# A nanobody against a liver fluke UPAR/Ly6 domain

The target is a UPAR/Ly6 domain-containing protein from the Opisthorchiidae, possibly just one domain of it.

Target sequence: MIIFLFAALVLKASQAQDDGPRFSCYHTRDLNFNPDTATILPNCQNCVLEETFSAGRLIAVNRLCVGKTCQSFQHVYNGNGQNRYCCTSQLCNVDKETAEKCRT

Starting nanobody: QVQLVETGGGLVQAGGSLRLSCAASGRTSSISIMAWFRQAPGTEREFVALINRGGKTAYADSVKGRFVISRDNDKNMAYLQMNSLKSEDTAIYYCGARDFKKRPYSNYYDLMDYWGQGTQVTVSS

The nanobody starts with CDR2 against the target loop from Pro35 to Pro42. CDR1 touches target Leu91, while CDR3 spreads from target Pro21 and Phe23 to the stretch between Ser89 and Cys102. Numbering runs sequentially along each chain, without an antibody scheme.

The structures and all effects on binding come from a prediction model, so they are plausible estimates rather than measurements. Each candidate adds nanobody substitutions to the reference, the best design up to that point.

## CDR2 and the CDR3 tyrosines

What do p.Asn52Lys, p.Lys56Thr and p.Tyr109Ser do together? Asn52 hydrogen-bonds to the target backbone at Pro35, Asp36 and Ala38, and Lys56 grazes that loop. Tyr109 rests on target Pro21 and Phe23, with a backbone bond to Gln90.

Prediction: affinity falls steeply, and the model cannot place the nanobody reliably. Lysine probably cannot reproduce the short asparagine amide's bonds, though the other substitutions may contribute.

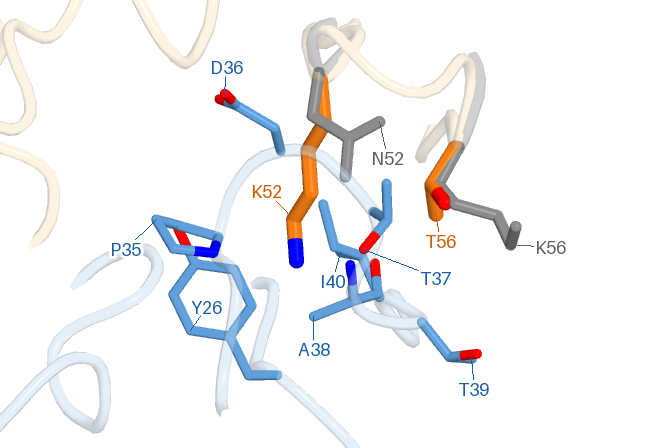
p.Asn52Lys and p.Lys56Thr overlaid on the earlier pose near target Pro35 to Ile40, with old side chains gray, new ones orange and target residues blue. Each close-up shows one of several predicted models, with close polar atoms joined by dashes; some don't hold up in repeat predictions, and the text doesn't count them.

How about p.Asn52Pro, p.Gly54Asn and p.Tyr108Ala? Beside Asn52 and its loop contacts, Gly54 bonds backbone to backbone with target Asp36. Tyr108 lies against target Lys101 and Cys102, its backbone bonded to Ser89.

Prediction: the candidate scores far below the reference, with no dependable binding mode. Proline donates no hydrogen bonds, so losing the Asn52 amide is again a suspect.

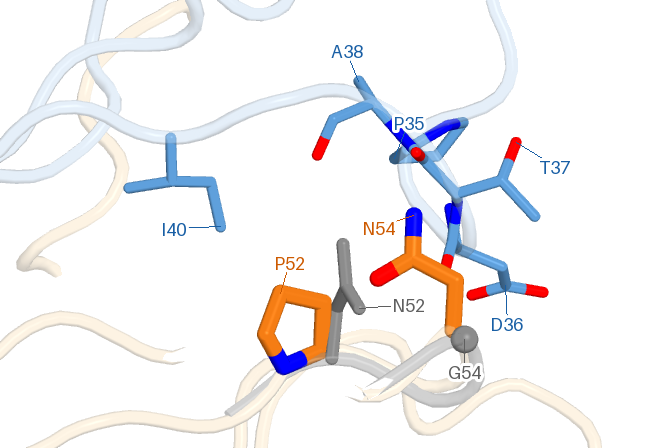
p.Asn52Pro and p.Gly54Asn overlaid on the earlier pose near target Pro35, Asp36 and Ala38.

What does p.Tyr109Lys do alone? It replaces the CDR3 ring that lies on target Pro21 and Phe23.

Prediction: binding improves, and this becomes the reference. Lys109 only brushes target Ser89 and Gln90, so its contacts leave the gain unexplained.

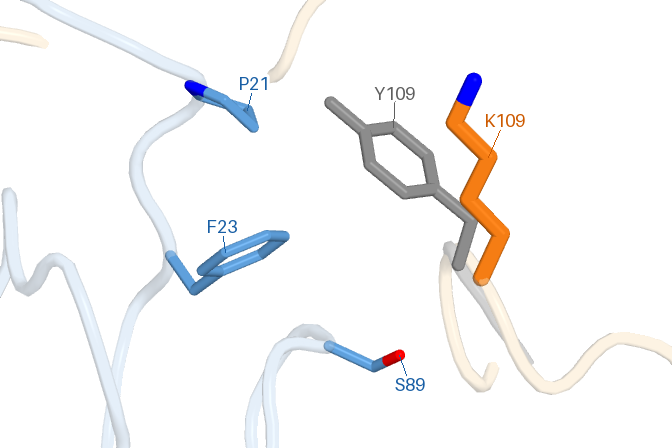
p.Tyr109Lys beside target Pro21, Phe23 and Ser89.

## Around target Gln90 and Leu91

What follows from p.Leu50Gly, p.Tyr108Glu and p.Asp110Leu? Leu50 sits against target Ile40 and Leu91. Tyr108 contacts target Ser89, Lys101 and Cys102, while Asp110 hardly reaches Gln90.

Prediction: the calculation strongly disfavors the set and leaves its position uncertain. Glycine removes a side chain between hydrophobic target residues, which may be part of the cost.

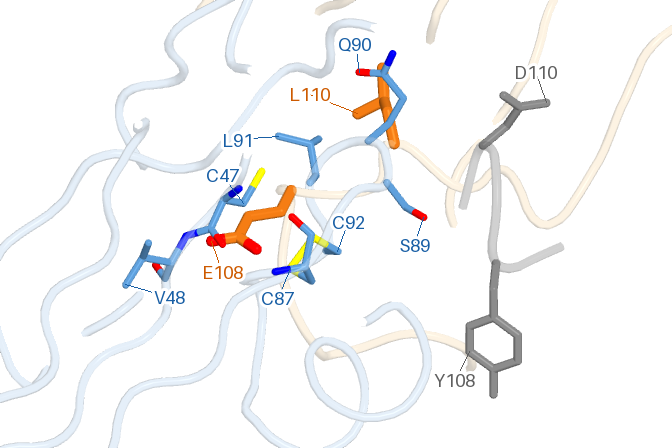
p.Tyr108Glu and p.Asp110Leu overlaid on the earlier pose near target Ser89 to Cys92.

How do p.Gly54Leu, p.Arg103His and p.Leu111Phe fare? Gly54 holds the backbone of target Asp36, and Arg103 forms a salt bridge with target Asp95. Leu111 nestles among target Ser89, Cys92, Thr98 and Cys102.

Prediction: affinity drops sharply, with no convincing complex. Leucine may crowd the CDR2 turn, and mostly neutral histidine is a poor partner for aspartate, but neither effect is isolated.

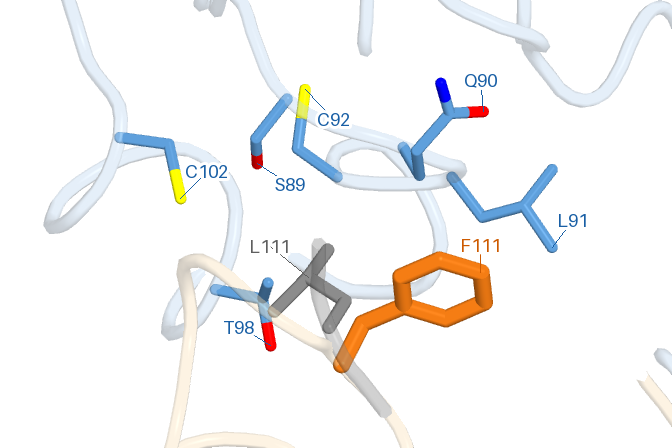
p.Leu111Phe beside target Ser89, Cys92, Thr98 and Cys102.

What happens with p.Leu50Pro, p.Arg53Lys and p.Ala58Met? In these CDR2 positions, Leu50 covers target Ile40 and Leu91, Arg53 leans on Asp36, and Ala58 meets Pro42.

Prediction: binding is badly impaired, and no clear placement emerges. Proline could distort the nanobody strand, and methionine may be too long for the space alanine fills.

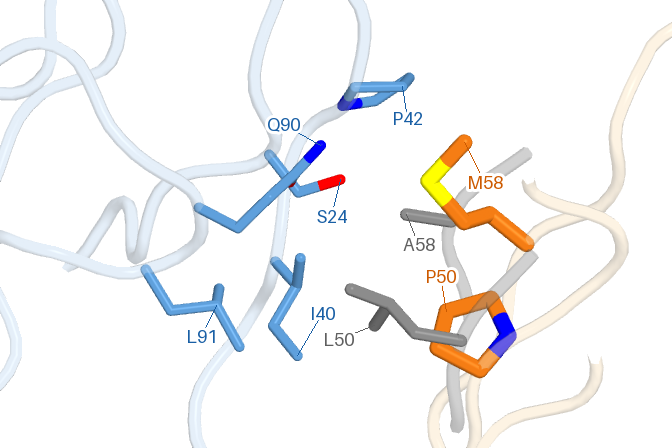
p.Ala58Met and p.Leu50Pro beside target Ile40, Pro42 and Leu91.

What is the effect of p.Ser32Leu, p.Ile33Met and p.Arg98Asn? In CDR1, Ser32 skims target Pro35 and Asp36, and Ile33 touches Leu91. Arg98, in CDR3, bonds to the target's Leu91 backbone and lies against Val94.

Prediction: this scores well below the reference, without a trustworthy pose. Changing both neighbors of target Leu91 may loosen the fit, particularly as asparagine lacks arginine's reach.

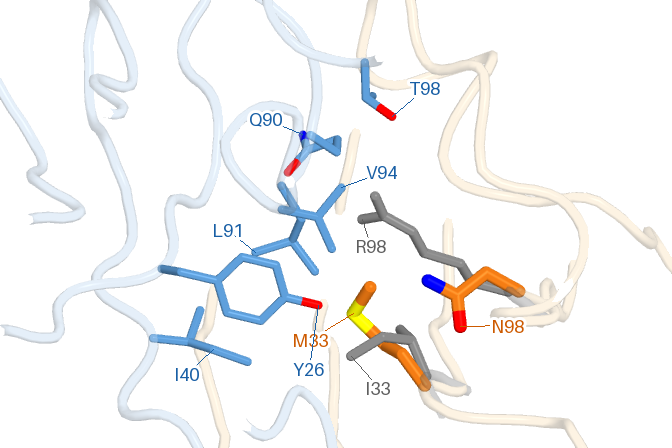
p.Arg98Asn and p.Ile33Met overlaid on the earlier pose near target Gln90, Leu91 and Val94.

## CDR3 and the target's C-terminal stretch

Where do p.Ile33Met, p.Thr57Leu and p.Leu111Ser lead? Ile33 contacts target Leu91, Thr57 is at the fringe of Ile40, and Leu111 fills the patch around Cys92 and Thr98.

Prediction: affinity falls a long way, and the docking is unresolved. Methionine at 33 appears in both this candidate and the previous one, hinting that branched isoleucine fits better, although it is never tested alone.

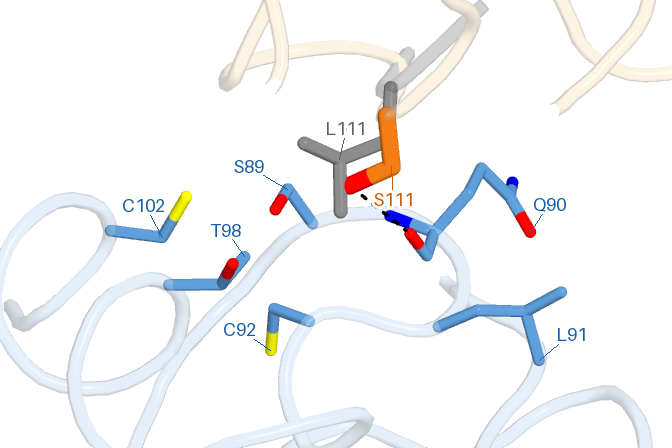
p.Leu111Ser beside target Ser89, Cys92, Thr98 and Cys102.

What about p.Asp99Ser, p.Tyr108Ser and p.Leu111Tyr? Asp99 has no lasting target contact. Tyr108 and Leu111 both touch target Ser89 and Cys102, and Tyr108 also hydrogen-bonds to Lys101.

Prediction: the calculation favors the trio, which is carried forward. Ser108 just grazes target Ser89, while Ser99 and Tyr111 make no consistent contact. Elsewhere, Ser32 gains a hydrogen bond to target Asp36, Lys56 bonds to the Thr37 backbone, and Phe100 reaches Tyr26. The nanobody loses the Arg98 bond to target Leu91, the Arg103 bridge to Asp95 and Tyr105's contact with Thr98. A looser CDR3 may let it settle against the Asp36 loop, but no single substitution can take the credit.

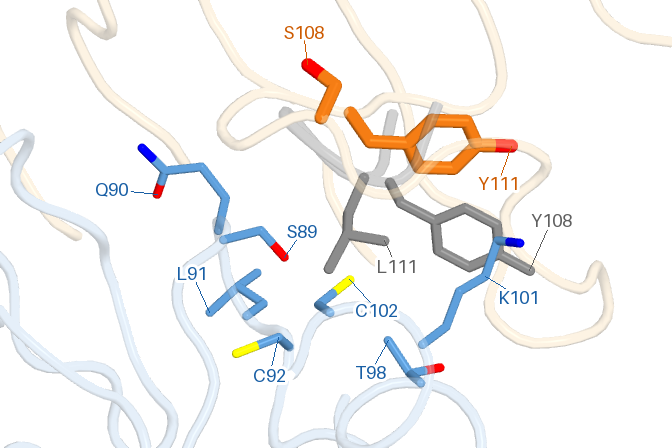
p.Leu111Tyr and p.Tyr108Ser beside target Ser89, Cys92, Lys101 and Cys102.

What does p.Lys109Tyr do in this background? Lys109 now lies on target Pro21 and Phe23, with a backbone bond to Gln90.

Prediction: restoring tyrosine greatly impairs binding, and the model loses confidence in the pose. Flexible lysine may suit this arrangement of CDR3 better than a rigid ring.

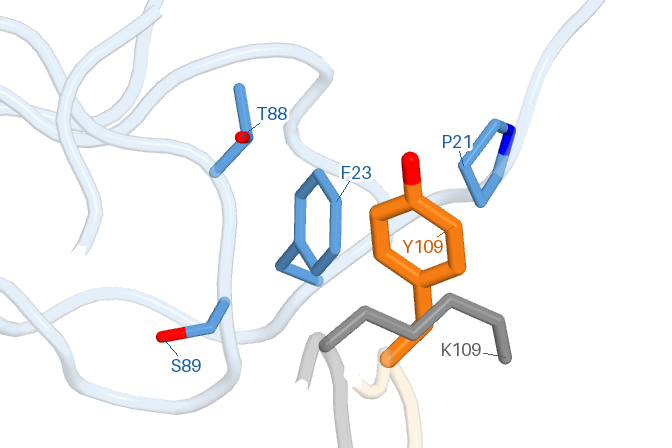
p.Lys109Tyr beside target Pro21, Phe23 and Ser89.

## The Asp36 loop and its surroundings

How does the nanobody respond to p.Leu50Ile, p.Gly54Tyr and p.Asp110Val? Leu50 contacts target Ile40 and Leu91, Gly54 pairs with the Asp36 backbone, and Asp110 now hydrogen-bonds to Gln90.

Prediction: the candidate scores far lower and has no settled orientation. Tyrosine may overfill the turn and valine cannot keep the side-chain bond, so the milder isoleucine swap cannot be judged.

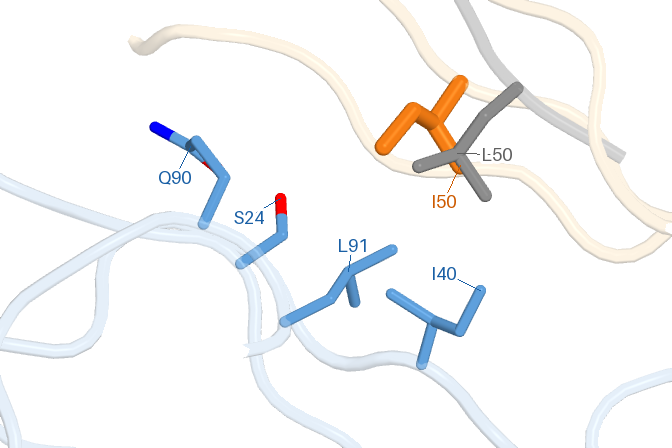
p.Leu50Ile beside target Ser24, Ile40, Gln90 and Leu91.

What does a single hydroxyl, p.Phe100Tyr, change? Phe100 sits in a hydrophobic patch formed by target Tyr26, Pro35, Leu91 and Val94.

Prediction: affinity falls. Tyr100 keeps target Pro35 and bonds to Asp36, but leaves the rest of the patch. Arg98 regains its bond to target Leu91, while Ser32, Lys56 and Asp110 lose their hydrogen bonds to the target. In this setting, the hydroxyl seems to draw the ring away from better packing.

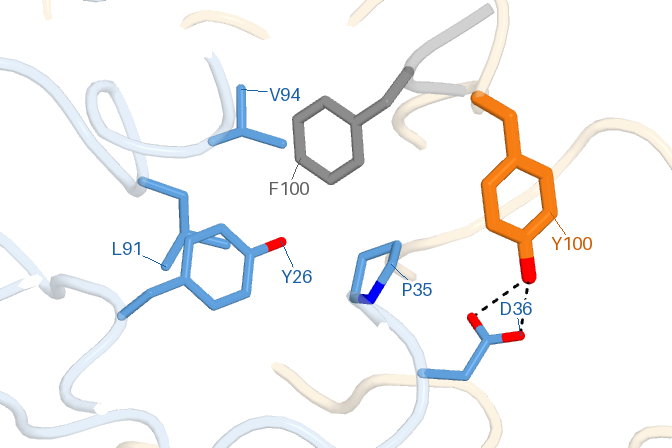
p.Phe100Tyr among target Tyr26, Pro35, Asp36, Leu91 and Val94.

What comes of p.Ser32Thr, p.Gly54Ser and p.Pro104Arg? Ser32 and the Gly54 backbone both bond to target Asp36, and Pro104 touches target Lys101.

Prediction: the set is heavily disfavored, with no reliable structure for the complex. Even small additions may crowd target Asp36, or the new arginine may repel target Lys101.

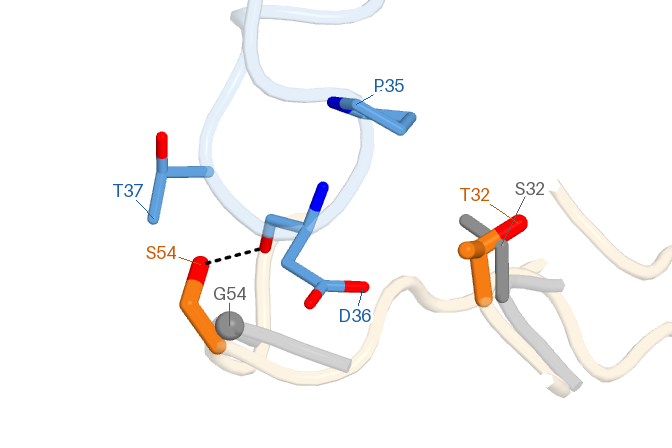
p.Gly54Ser and p.Ser32Thr beside target Pro35, Asp36 and Thr37.

How do p.Ala58Tyr, p.Ser106Arg and p.Lys109Arg play out? Ala58 abuts target Pro42, Ser106 lightly touches Lys101 and Cys102, and Lys109 contacts Pro21, Phe23 and Gln90.

Prediction: binding is much weaker, and the placement is doubtful. All three side chains grow, and tyrosine, like methionine earlier, may not fit against target Pro42.

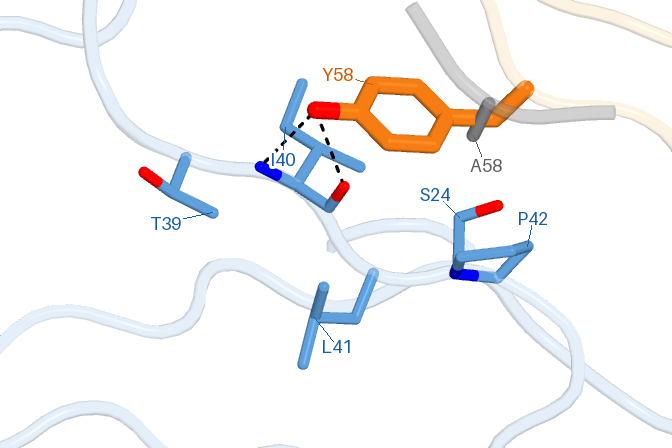
p.Ala58Tyr beside target Thr39 to Pro42.

What results from p.Ser32Ala, p.Arg53Leu and p.Arg103Gln? Target Asp36 takes a hydrogen bond from Ser32 and a salt bridge from Arg53, while Arg103 lies against target Glu97.

Prediction: affinity declines markedly, and the model finds no firm pose. Alanine and leucine offer the aspartate neither hydroxyl nor charge, a likely contributor.

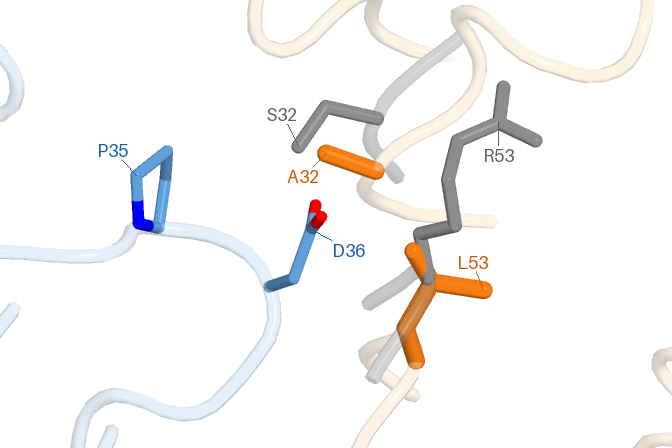
p.Arg53Leu and p.Ser32Ala beside target Pro35 and Asp36.

## CDR3 and the Tyr26 patch

What do p.Phe100Tyr, p.Lys109Tyr and p.Met112Tyr do in combination? Phe100 occupies the target's Tyr26, Pro35, Leu91 and Val94 patch. Lys109 contacts target Pro21, Phe23 and Gln90, and Met112 has no persistent partner.

Prediction: affinity rises, giving a new reference with a shifted pose. Tyr100 hydrogen-bonds to target Tyr26 while touching Pro35 and Val94. Tyr109 moves onto target Phe33, Pro35, Val94 and Asp95, bonding to the last through its backbone. Tyr112 makes no regular contact, and Asp110 loses its bond to target Gln90. Two substitutions that are disfavored separately thus belong to a favored set, probably because the shift gives the rings new surroundings. Whether that requires Tyr112 is untested.

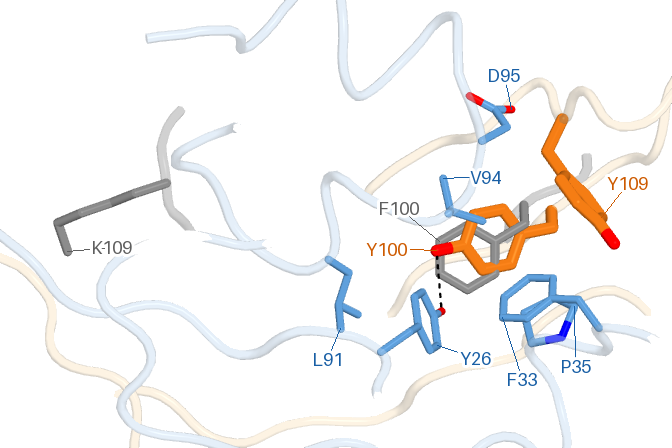
p.Lys109Tyr and p.Phe100Tyr near target Tyr26, Phe33, Pro35, Val94 and Asp95, with the old binder overlaid on the new pose.

## What this target wants

That candidate is the best overall, with a confidently modelled interface and predicted binding far above the start. It carries p.Asp99Ser, p.Phe100Tyr, p.Tyr108Ser, p.Leu111Tyr and p.Met112Tyr, with position 109 back at tyrosine.

Final nanobody: QVQLVETGGGLVQAGGSLRLSCAASGRTSSISIMAWFRQAPGTEREFVALINRGGKTAYADSVKGRFVISRDNDKNMAYLQMNSLKSEDTAIYYCGARSYKKRPYSNSYDYYDYWGQGTQVTVSS

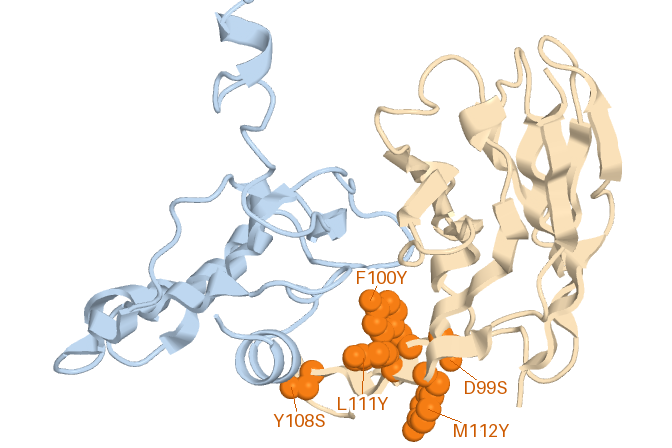
The final complex, with the target pale blue, the nanobody pale orange and side chains that differ from the start as orange spheres.

The predictions favor a polar grip on the target's Asp36 loop: a hydroxyl at nanobody position 32, an amide at 52, a positive charge at 53 and glycine at 54, with Lys56 bonding to the target's Thr37 backbone. Alongside, aliphatic Ile33 and Leu50 cover target Leu91 and Ile40, and small Ala58 fits against Pro42. Framework Phe37 and CDR3 Arg98 meet target Gln90, while Asp61 bonds to target Asn43.

In CDR3, the calculation favors tyrosines at 100 and 109 over the target's Pro35 and Val94 patch, but only as part of the combination that includes Tyr112. Packing against target Lys101 and Cys102 appears dispensable.

The predictions argue against replacing nanobody Asn52, Gly54 or Leu50, enlarging Ala58, or stripping target Asp36 of its polar partners. Those warnings all come from grouped substitutions, so they are firmer for the region than for any one residue.